The binder covers a patch of helices and loops on the Restriction system protein Mrr-like N-terminal domain-containing protein from Hyphomicrobiales, a surface where nonpolar side chains lie among charged ones, chiefly lysines.

The target sequence, possibly one domain of the protein: MVNQNRTRETDLVDPALALIAKYGDEDLGLEISILARKLRELVNPTAADLLPLKGRKDDRLSQVIRNLVSHRTLEKKGLATYRTGESLVRGSYVLTEIGKASVKKSWANKLK

The starting binder, a nanobody (VHH): EVQLVESGGGLVQAGGSLRLSCVASGITLGNKPVAWYRQPPGNERDWVATIYYNLTFYADSVKGRFTVSRDNAKNTLYLQMNSLEPEDTATYYCWDNANDIWGQGTLVTVSS

Co-folded model of the target and the binder:
Amino acid sequence: MVNQNRTRETDLVDPALALIAKYGDEDLGLEISILARKLRELVNPTAADLLPLKGRKDDRLSQVIRNLVSHRTLEKKGLATYRTGESLVRGSYVLTEIGKASVKKSWANKLK
Amino acid sequence: EVQLVESGGGLVQAGGSLRLSCVASGITLGNKPVAWYRQPPGNERDWVATIYYNLTFYADSVKGRFTVSRDNAKNTLYLQMNSLEPEDTATYYCWDNANDIWGQGTLVTVSS
């Protein structure tokens, strides 16, 4: 049964790192609202992802994306640091050296 | 068995263009990270470009001149090389990160 499995939070880790690397400022990172929008655009939602949430105007995929942030998954894995302050309304992620290496290991690590 | 086969290399004058292809068999490229590398004569392999989902990443030396793309229906990775320079002379390889396999390479020679 293809396309009935919903997207899991762990499925979003690698795409999130790639998006932060692609679109984030080196010092300020990528704002979470921008990351969330780009994640939704990047992944191909399944039918289960699009099921509406009771009492909300969004769907299961939106919930999984919010959980990535609220569970601090990237931070707990040492892949990104969460920045707040100044003019940042929702904060941003900046890749750690481990996070940068993880992206490079996926596509640029064969330099020998 | 898993194979990557590059093609499209040849001799071209500076300023010219070539399109390289990498056909995969035994695996599905899908949305996994797949990359182009090149090995100039007498030198080590250098990373050139990567595609992951619809995200593209380029070495600084090729930005604006090279375009990586993927056709999932044909299980094929492409590298469009424009404004070629003599420094682009190399054997070009495709690489599948997930299985850590390389193609046999295709030689590109750019004459001045």
């Amino acid at each position: 049964m293809v396309n009935q499995n919903r997207t899991r939070e762990t499925d979003l880790v690698d795409p999130a790192l790639a998006l932060i690397a692609k679109y984030g400022d080196e010092d300020l990172g990528l704002e979470i609202s921008i990351l969330a929008r780009k994640l939704r655009e990047l992944v191909n939602p399944t039918a289960a992802d699009l099921l509406p949430l009771k009492g909300r105007k969004d769907d299961r995929l939106s919930q999984v994306i919010r959980n990535l942030v609220s569970h601090r998954t990237l931070e707990k894995k040492g892949l990104a640091t969460y920045r707040t302050g100044e003019s940042l309304v929702r904060g941003s992620y900046v890749l750690t050296e481990i996070g940068k290496a993880s992206v490079k290991k996926s596509w640029a690590n064969k330099l020998k | 068995e898993v194979q990557l086969v590059e093609s499209g290399g040849g001799l071209v004058q500076a300023g010219g263009s070539l399109r390289l292809s990498c056909v995969a068999s035994g695996i599905t490229l899908g949305n996994k990270p797949v990359a182009w590398y090149r090995q100039p004569p007498g030198n080590e392999r250098d990373w050139v470009a990567t595609i992951y989902y619809n995200l593209t990443f380029y070495a600084d030396s090729v930005k604006g001149r090279f375009t990586v793309s993927r056709d999932n229906a044909k299980n094929t990775l492409y590298l469009q090389m424009n404004s070629l320079e003599p420094e682009d002379t190399a054997t070009y390889y495709c690489w599948d990160n997930a299985n850590d396999i390389w193609g046999q390479g295709t030689l590109v020679t750019v004459s001045s």

All structures and binding effects here are computed, and none is a laboratory measurement. Residues are numbered sequentially along each chain, without an antibody numbering scheme. Each design changes the template, meaning the best binder so far.

At the start, the binder's CDR2 loop lies against target residues that include Asp14, Pro15, Ala18, Lys22 and Leu42. CDR1, CDR3 and the framework meet the target stretch from Lys105 to Lys110.

What does p.Phe57Val, in CDR2, do to the starting binder?

Prediction: The design scores below the template, which is kept. Phe57 rests against target Lys22 and Trp107, whereas the valine variant cannot be placed on the target with confidence. Valine is also hydrophobic, but it may be too short to cover this surface.

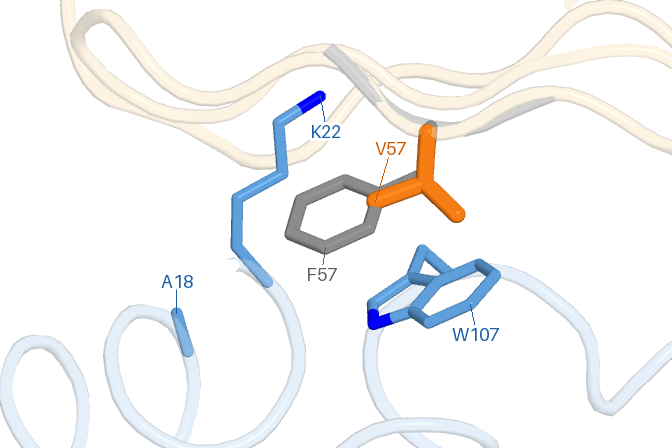
The p.Phe57Val variant on the template's pose, with the old side chain gray, the new one orange, and target Ala18, Lys22 and Trp107 blue. In every panel, a dashed line is a polar contact in that particular model; the text follows the consensus of the predictions, so the two can differ.

How does p.Tyr52His, which puts a smaller ring in CDR2, fare?

Prediction: It is predicted to diminish binding and is dropped. Tyr52 lies against target Asp14 and Ala18, and no reliable pose emerges with histidine. A more polar ring is plausibly a poorer partner for the alanine's methyl group.

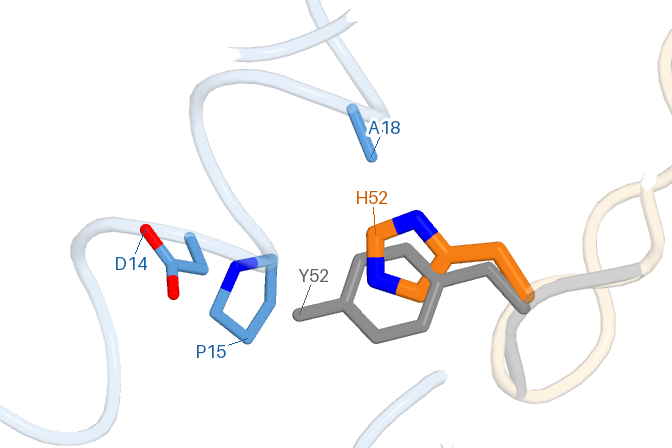
The p.Tyr52His variant on the template's pose, beside target Asp14, Pro15 and Ala18.

What follows from p.Asn54Thr + p.Asn97His + p.Ala98Asp, spanning CDR2 and CDR3?

Prediction: The predicted effect is about neutral, and the template stays. Position 54 only grazes target Leu42 with either side chain, and position 98 has no lasting contact. Like Asn97, His97 touches target Ser106 and hydrogen-bonds to its backbone, but it lacks the bond to the Lys105 backbone, a loss that seems tolerable in this combination.

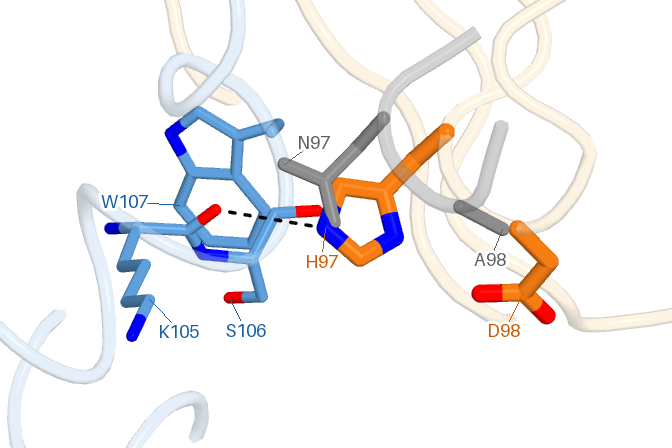
The changes p.Asn97His + p.Ala98Asp, with target Lys105, Ser106 and Trp107.

Does p.Ala35Ile + p.Tyr53Trp + p.Phe57Gly, in CDR1 and CDR2, help or hinder?

Prediction: The design is predicted to bind more weakly and is set aside. In the template, Ala35 brushes target Trp107, Tyr53 sits on Pro15 and Leu42, and Phe57 covers Lys22 and Trp107. The variant's placement is uncertain. Removing the side chain at 57 may cost packing, as valine suggests, but either enlarged residue could also contribute.

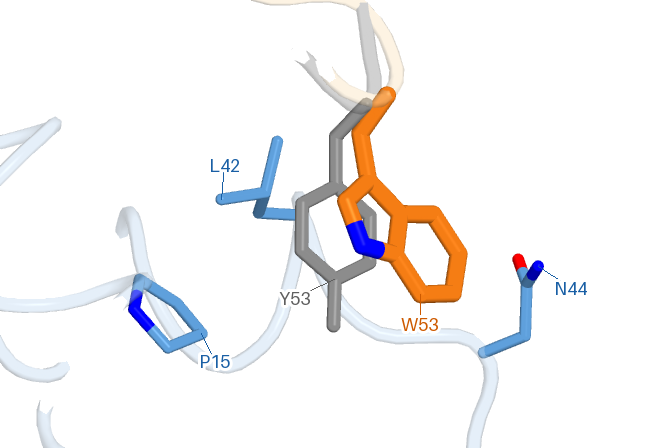
The change p.Tyr53Trp, overlaid on the template's pose near target Pro15, Leu42 and Asn44.

What is the effect of p.Tyr52Val + p.Asn54Arg + p.Asp100Tyr, in CDR2 and CDR3?

Prediction: The predicted effect is positive, and this design becomes the template. Val52 keeps the contacts with target Asp14 and Ala18, so a ring appears unnecessary there. Arg54 lies against target Leu42 and hydrogen-bonds to its backbone, where asparagine hardly reaches. Tyr100 trades the aspartate's salt bridge to target Lys110 for packing against Leu111.

The pose also shifts: binder Tyr37, Thr50 and Phe57 lose interactions with target Trp107, while binder Trp47 gains target Lys104 and binder Pro33 gains target Asp14. No single change can be given the credit.

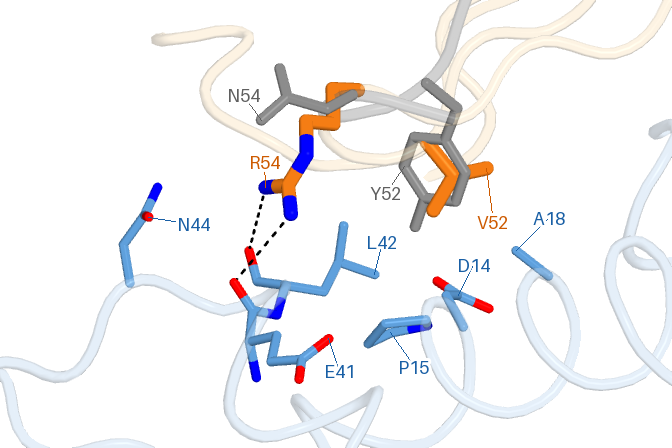
The changes p.Tyr52Val + p.Asn54Arg, with target Asp14, Pro15, Ala18, Glu41, Leu42 and Asn44.

How does the template respond to p.Leu55Phe + p.Phe57Tyr in CDR2?

Prediction: The design scores far below it and is discarded. Leu55 nestles among target Ala18, Leu19 and Leu42, and Phe57 now touches Ala18, Ala21, Lys22 and Val103. The variant has no dependable pose. A rigid ring at 55 or an added hydroxyl at 57 may fit this largely nonpolar surface poorly.

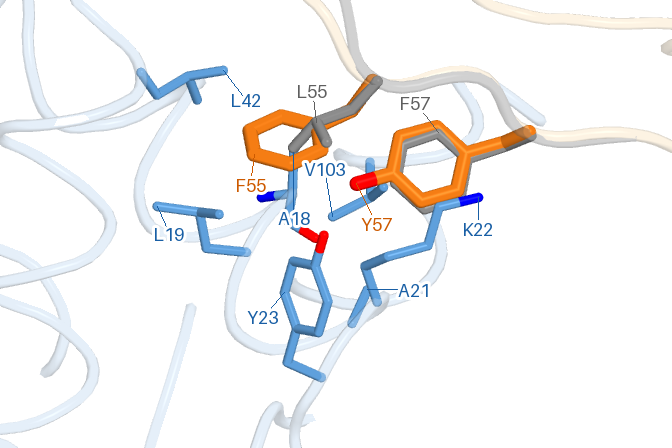
The p.Leu55Phe + p.Phe57Tyr variant on the template's pose, among target Ala18, Leu19, Lys22, Leu42 and Val103.

What happens with p.Tyr53Gln, an amide in place of a CDR2 ring?

Prediction: It is predicted to diminish binding sharply, so tyrosine stays. Tyr53 covers target Pro15, Leu42 and Val43, all nonpolar, and the glutamine variant cannot be docked reliably. A flexible polar side chain probably cannot replace the ring's broad face.

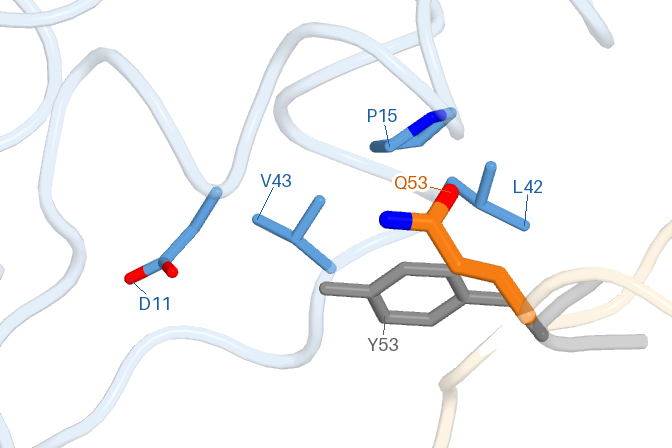
The p.Tyr53Gln variant on the template's pose, with target Asp11, Pro15, Leu42 and Val43.

And p.Thr56Phe, further along the same loop?

Prediction: The predicted effect is strongly negative, leaving the template unchanged. Thr56 hydrogen-bonds to target Lys22 through its own backbone, and the variant has no trustworthy placement. Phenylalanine has the same backbone, so that contact does not explain the result.

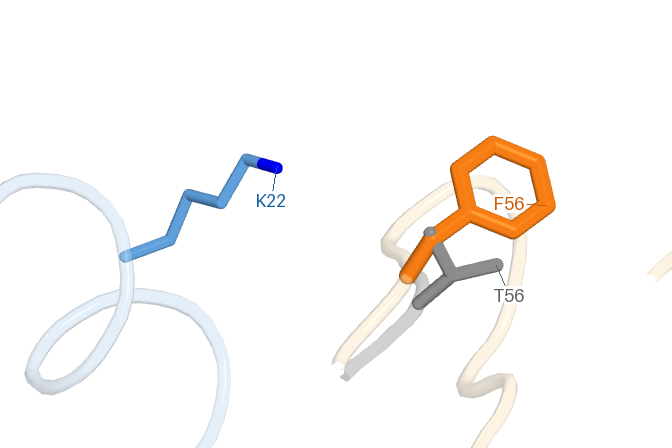
The change p.Thr56Phe beside target Lys22.

What comes of p.Pro33Met in CDR1?

Prediction: The change is predicted to boost binding and joins the template. Pro33 touches target Asp14 and Lys105, while Met33 keeps Asp14 and exchanges Lys105 for Ser102 and Val103. Its longer, flexible side chain may fill the space between these helical residues better.

Elsewhere, binder Thr50 moves its hydrogen bond from the backbone of target Lys104 to that of Val103, and binder Glu44 gains a salt bridge with target Lys112. Binder Val52 swaps target Ala18 for Pro15, and binder Thr56 loses its bond to target Lys22.

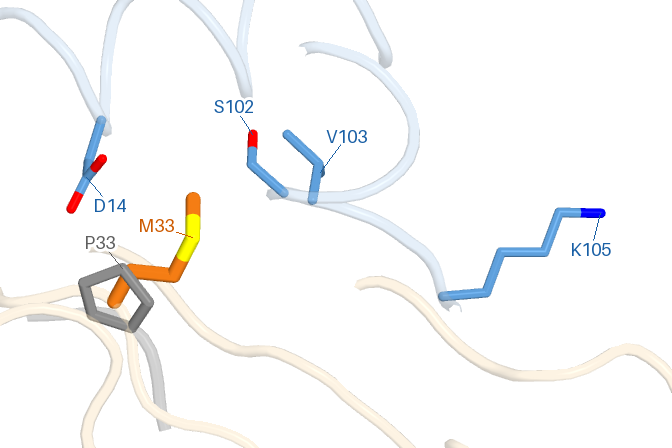
The change p.Pro33Met, with target Asp14, Ser102, Val103 and Lys105.

Where does p.Arg54Ile + p.Phe57Ile, both in CDR2, leave the binder?

Prediction: It is predicted to bind far more tightly and becomes the template. Arg54 rests on target Leu42 and bonds to the Glu41 and Leu42 backbones, but Ile54 merely skims Leu42. Ile57 keeps target Ala18 and Lys22 while giving up Ala21, Val103 and Lys104. These local losses do not explain the gain.

The pose shifts, however. Framework Arg45 and Trp102 meet target Trp107, and binder Thr56 regains its bond to target Lys22, while framework contacts from Tyr37, Glu44 and Trp47 to target Ala108, Lys112 and Lys105, respectively, disappear. The two changes together may let the whole binder sit better.

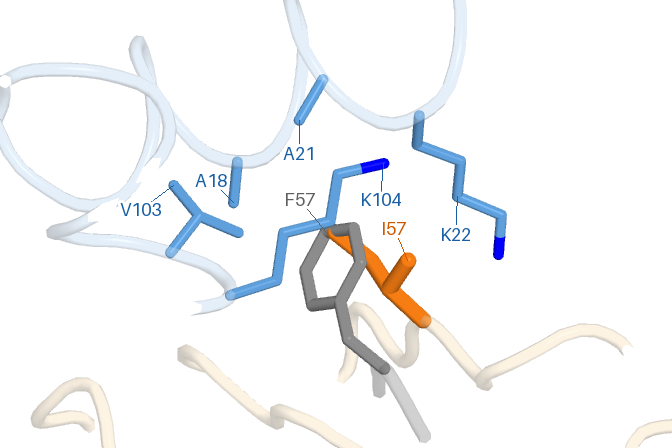
The change p.Phe57Ile, with target Ala18, Ala21, Lys22, Val103 and Lys104.

How does p.Thr50His + p.Leu55Gly + p.Ile57Leu, all in CDR2, compare?

Prediction: It scores far below the template and is not kept. Thr50 bonds to the target Val103 backbone, Leu55 contacts target Ala18, Leu19, Lys22, Tyr23 and Leu42, and Ile57 adjoins it on Ala18 and Lys22. The variant lacks a clear pose. Stripping away the leucine side chain is a likely cost, though the other changes may share the blame.

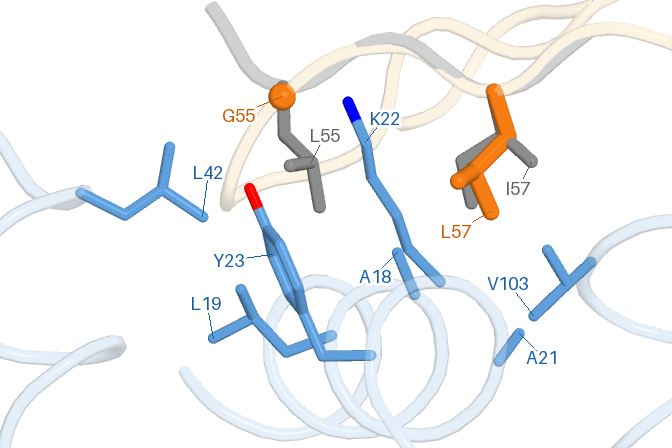
The changes p.Leu55Gly + p.Ile57Leu on the template's pose, near target Ala18, Leu19, Lys22, Tyr23 and Leu42.

What does p.Thr50Gln do by itself?

Prediction: The design is predicted to bind much more weakly, so threonine remains. Glutamine can also donate hydrogen bonds, yet no convincing pose is found. It may be too long to reproduce the bond from Thr50 to the target Val103 backbone.

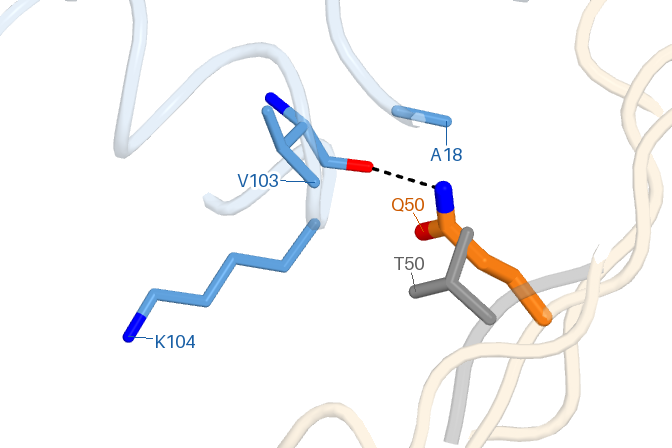
The change p.Thr50Gln, with target Ala18, Val103 and Lys104.

What is expected of p.Val52Thr + p.Thr56Met in CDR2?

Prediction: The predicted effect is strongly negative, and the template holds. Val52 sits against target Asp14 and Pro15, and the Thr56 backbone bonds to target Lys22. The variant's contacts cannot be established. A hydroxyl at 52 could disturb packing, or losing threonine at 56 could alter the loop's shape, which would also fit the phenylalanine result there.

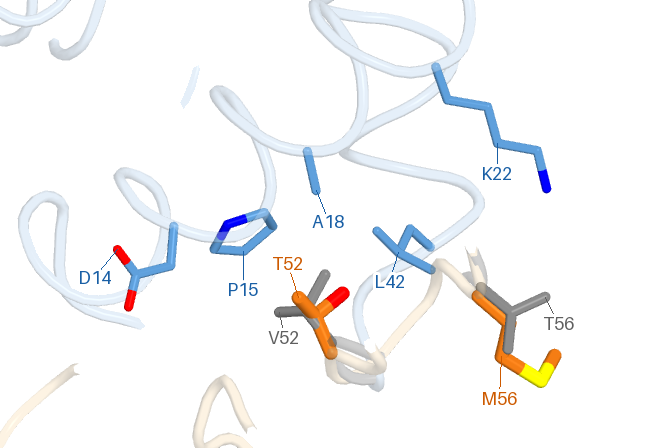
The p.Val52Thr + p.Thr56Met variant on the template's pose, with target Asp14, Pro15, Ala18, Lys22 and Leu42.

How does p.Met33Arg + p.Asn97Tyr, in CDR1 and CDR3, turn out?

Prediction: The pair is predicted to diminish binding greatly and is rejected. Met33 lies against target Asp14, Ser102 and Val103, whereas Asn97 scarcely reaches Ser102. Although arginine could in principle pair with Asp14, the variant has no reliable placement. Burying a charge at 33 or adding bulk at 97 may be responsible.

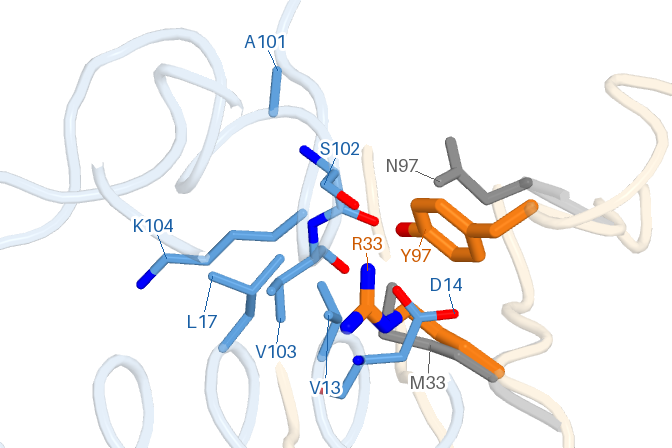
The p.Met33Arg + p.Asn97Tyr variant on the template's pose, near target Asp14, Leu17, Ser102 and Val103.

What about p.Trp95Phe in CDR3?

Prediction: It scores about level with the template, which is retained. Trp95 touches target Trp107 and Lys110 in the starting complex, but by now neither it nor phenylalanine makes a persistent contact, which probably explains the indifference.

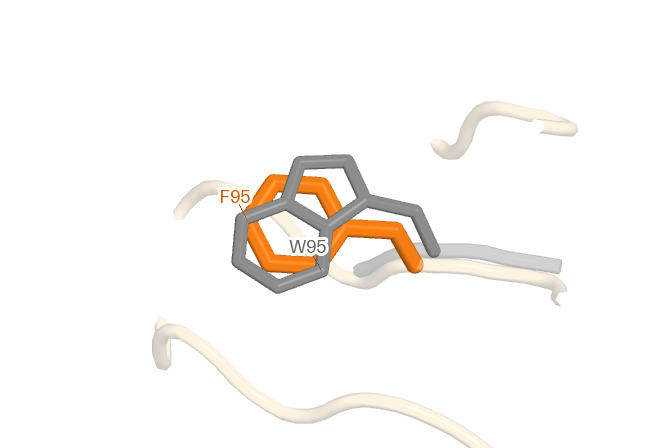
The change p.Trp95Phe, with no target residue close enough to draw.

What results from p.Thr50Trp + p.Leu55Met in CDR2?

Prediction: The design is predicted to bind far more weakly and is not adopted. It replaces the hydroxyl that bonds to target Val103 and the branched side chain seated among target Ala18, Leu19 and Leu42, and its pose is unresolved. Crowding at 50 would agree with the glutamine and histidine designs, but methionine's part is untested alone.

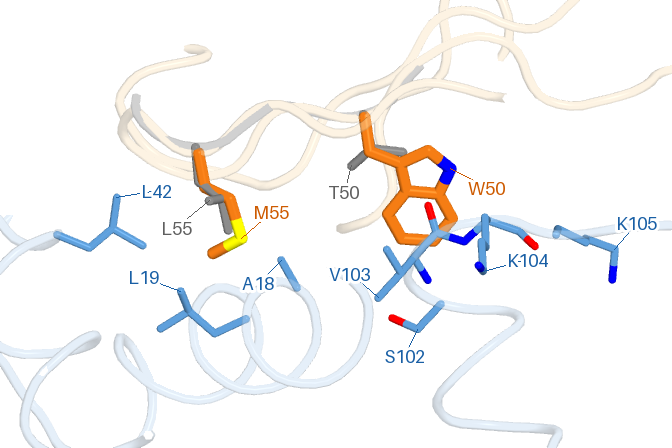
The p.Thr50Trp + p.Leu55Met variant on the template's pose, near target Ala18, Leu19, Leu42, Val103 and Lys104.

The best design overall carries p.Pro33Met + p.Tyr52Val + p.Asn54Ile + p.Phe57Ile + p.Asp100Tyr. It is predicted to bind far more tightly than the starting binder, with a confidently modelled interface.

Its sequence: EVQLVESGGGLVQAGGSLRLSCVASGITLGNKMVAWYRQPPGNERDWVATIVYILTIYADSVKGRFTVSRDNAKNTLYLQMNSLEPEDTATYYCWDNANYIWGQGTLVTVSS

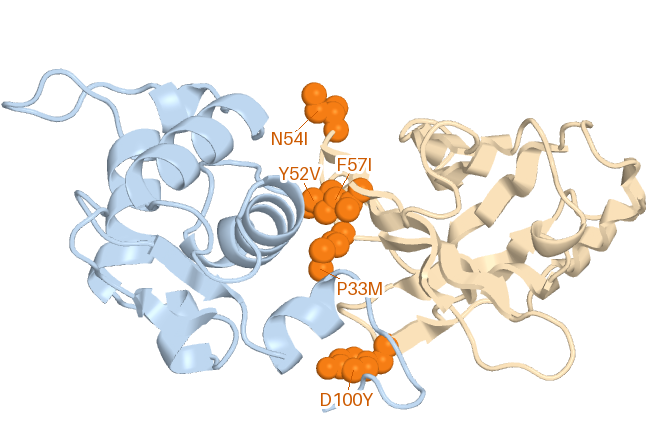
The whole final complex, with the target pale blue, the binder pale orange and side chains that differ from the start as orange spheres.

The predictions favor a largely hydrophobic CDR2 against this target: an aromatic Tyr53 over target Pro15, Leu42 and Val43, and Leu55 among target Ala18, Leu19, Lys22, Tyr23 and Leu42. Compact, branched Val52 and Ile57 flank them, though each arrives alongside other changes. In CDR1, methionine is preferred to proline at 33, where it spans target Asp14, Ser102 and Val103. Threonine is favored at 50, bonding to the target Val103 backbone, and at 56, beside target Lys22. Framework Tyr37, Glu44, Arg45 and Trp102 gather around target Trp107, while Trp47 covers target Lys104.

The predictions argue against longer or bulkier residues at binder positions 50 and 56, histidine at 52, glutamine at 53, and shrinking 57 as far as valine. Replacing Leu55 or putting arginine at 33 also looks risky, although that evidence comes only from combined changes. Positions 95 and 98, which make no lasting contact in the best design, appear more forgiving.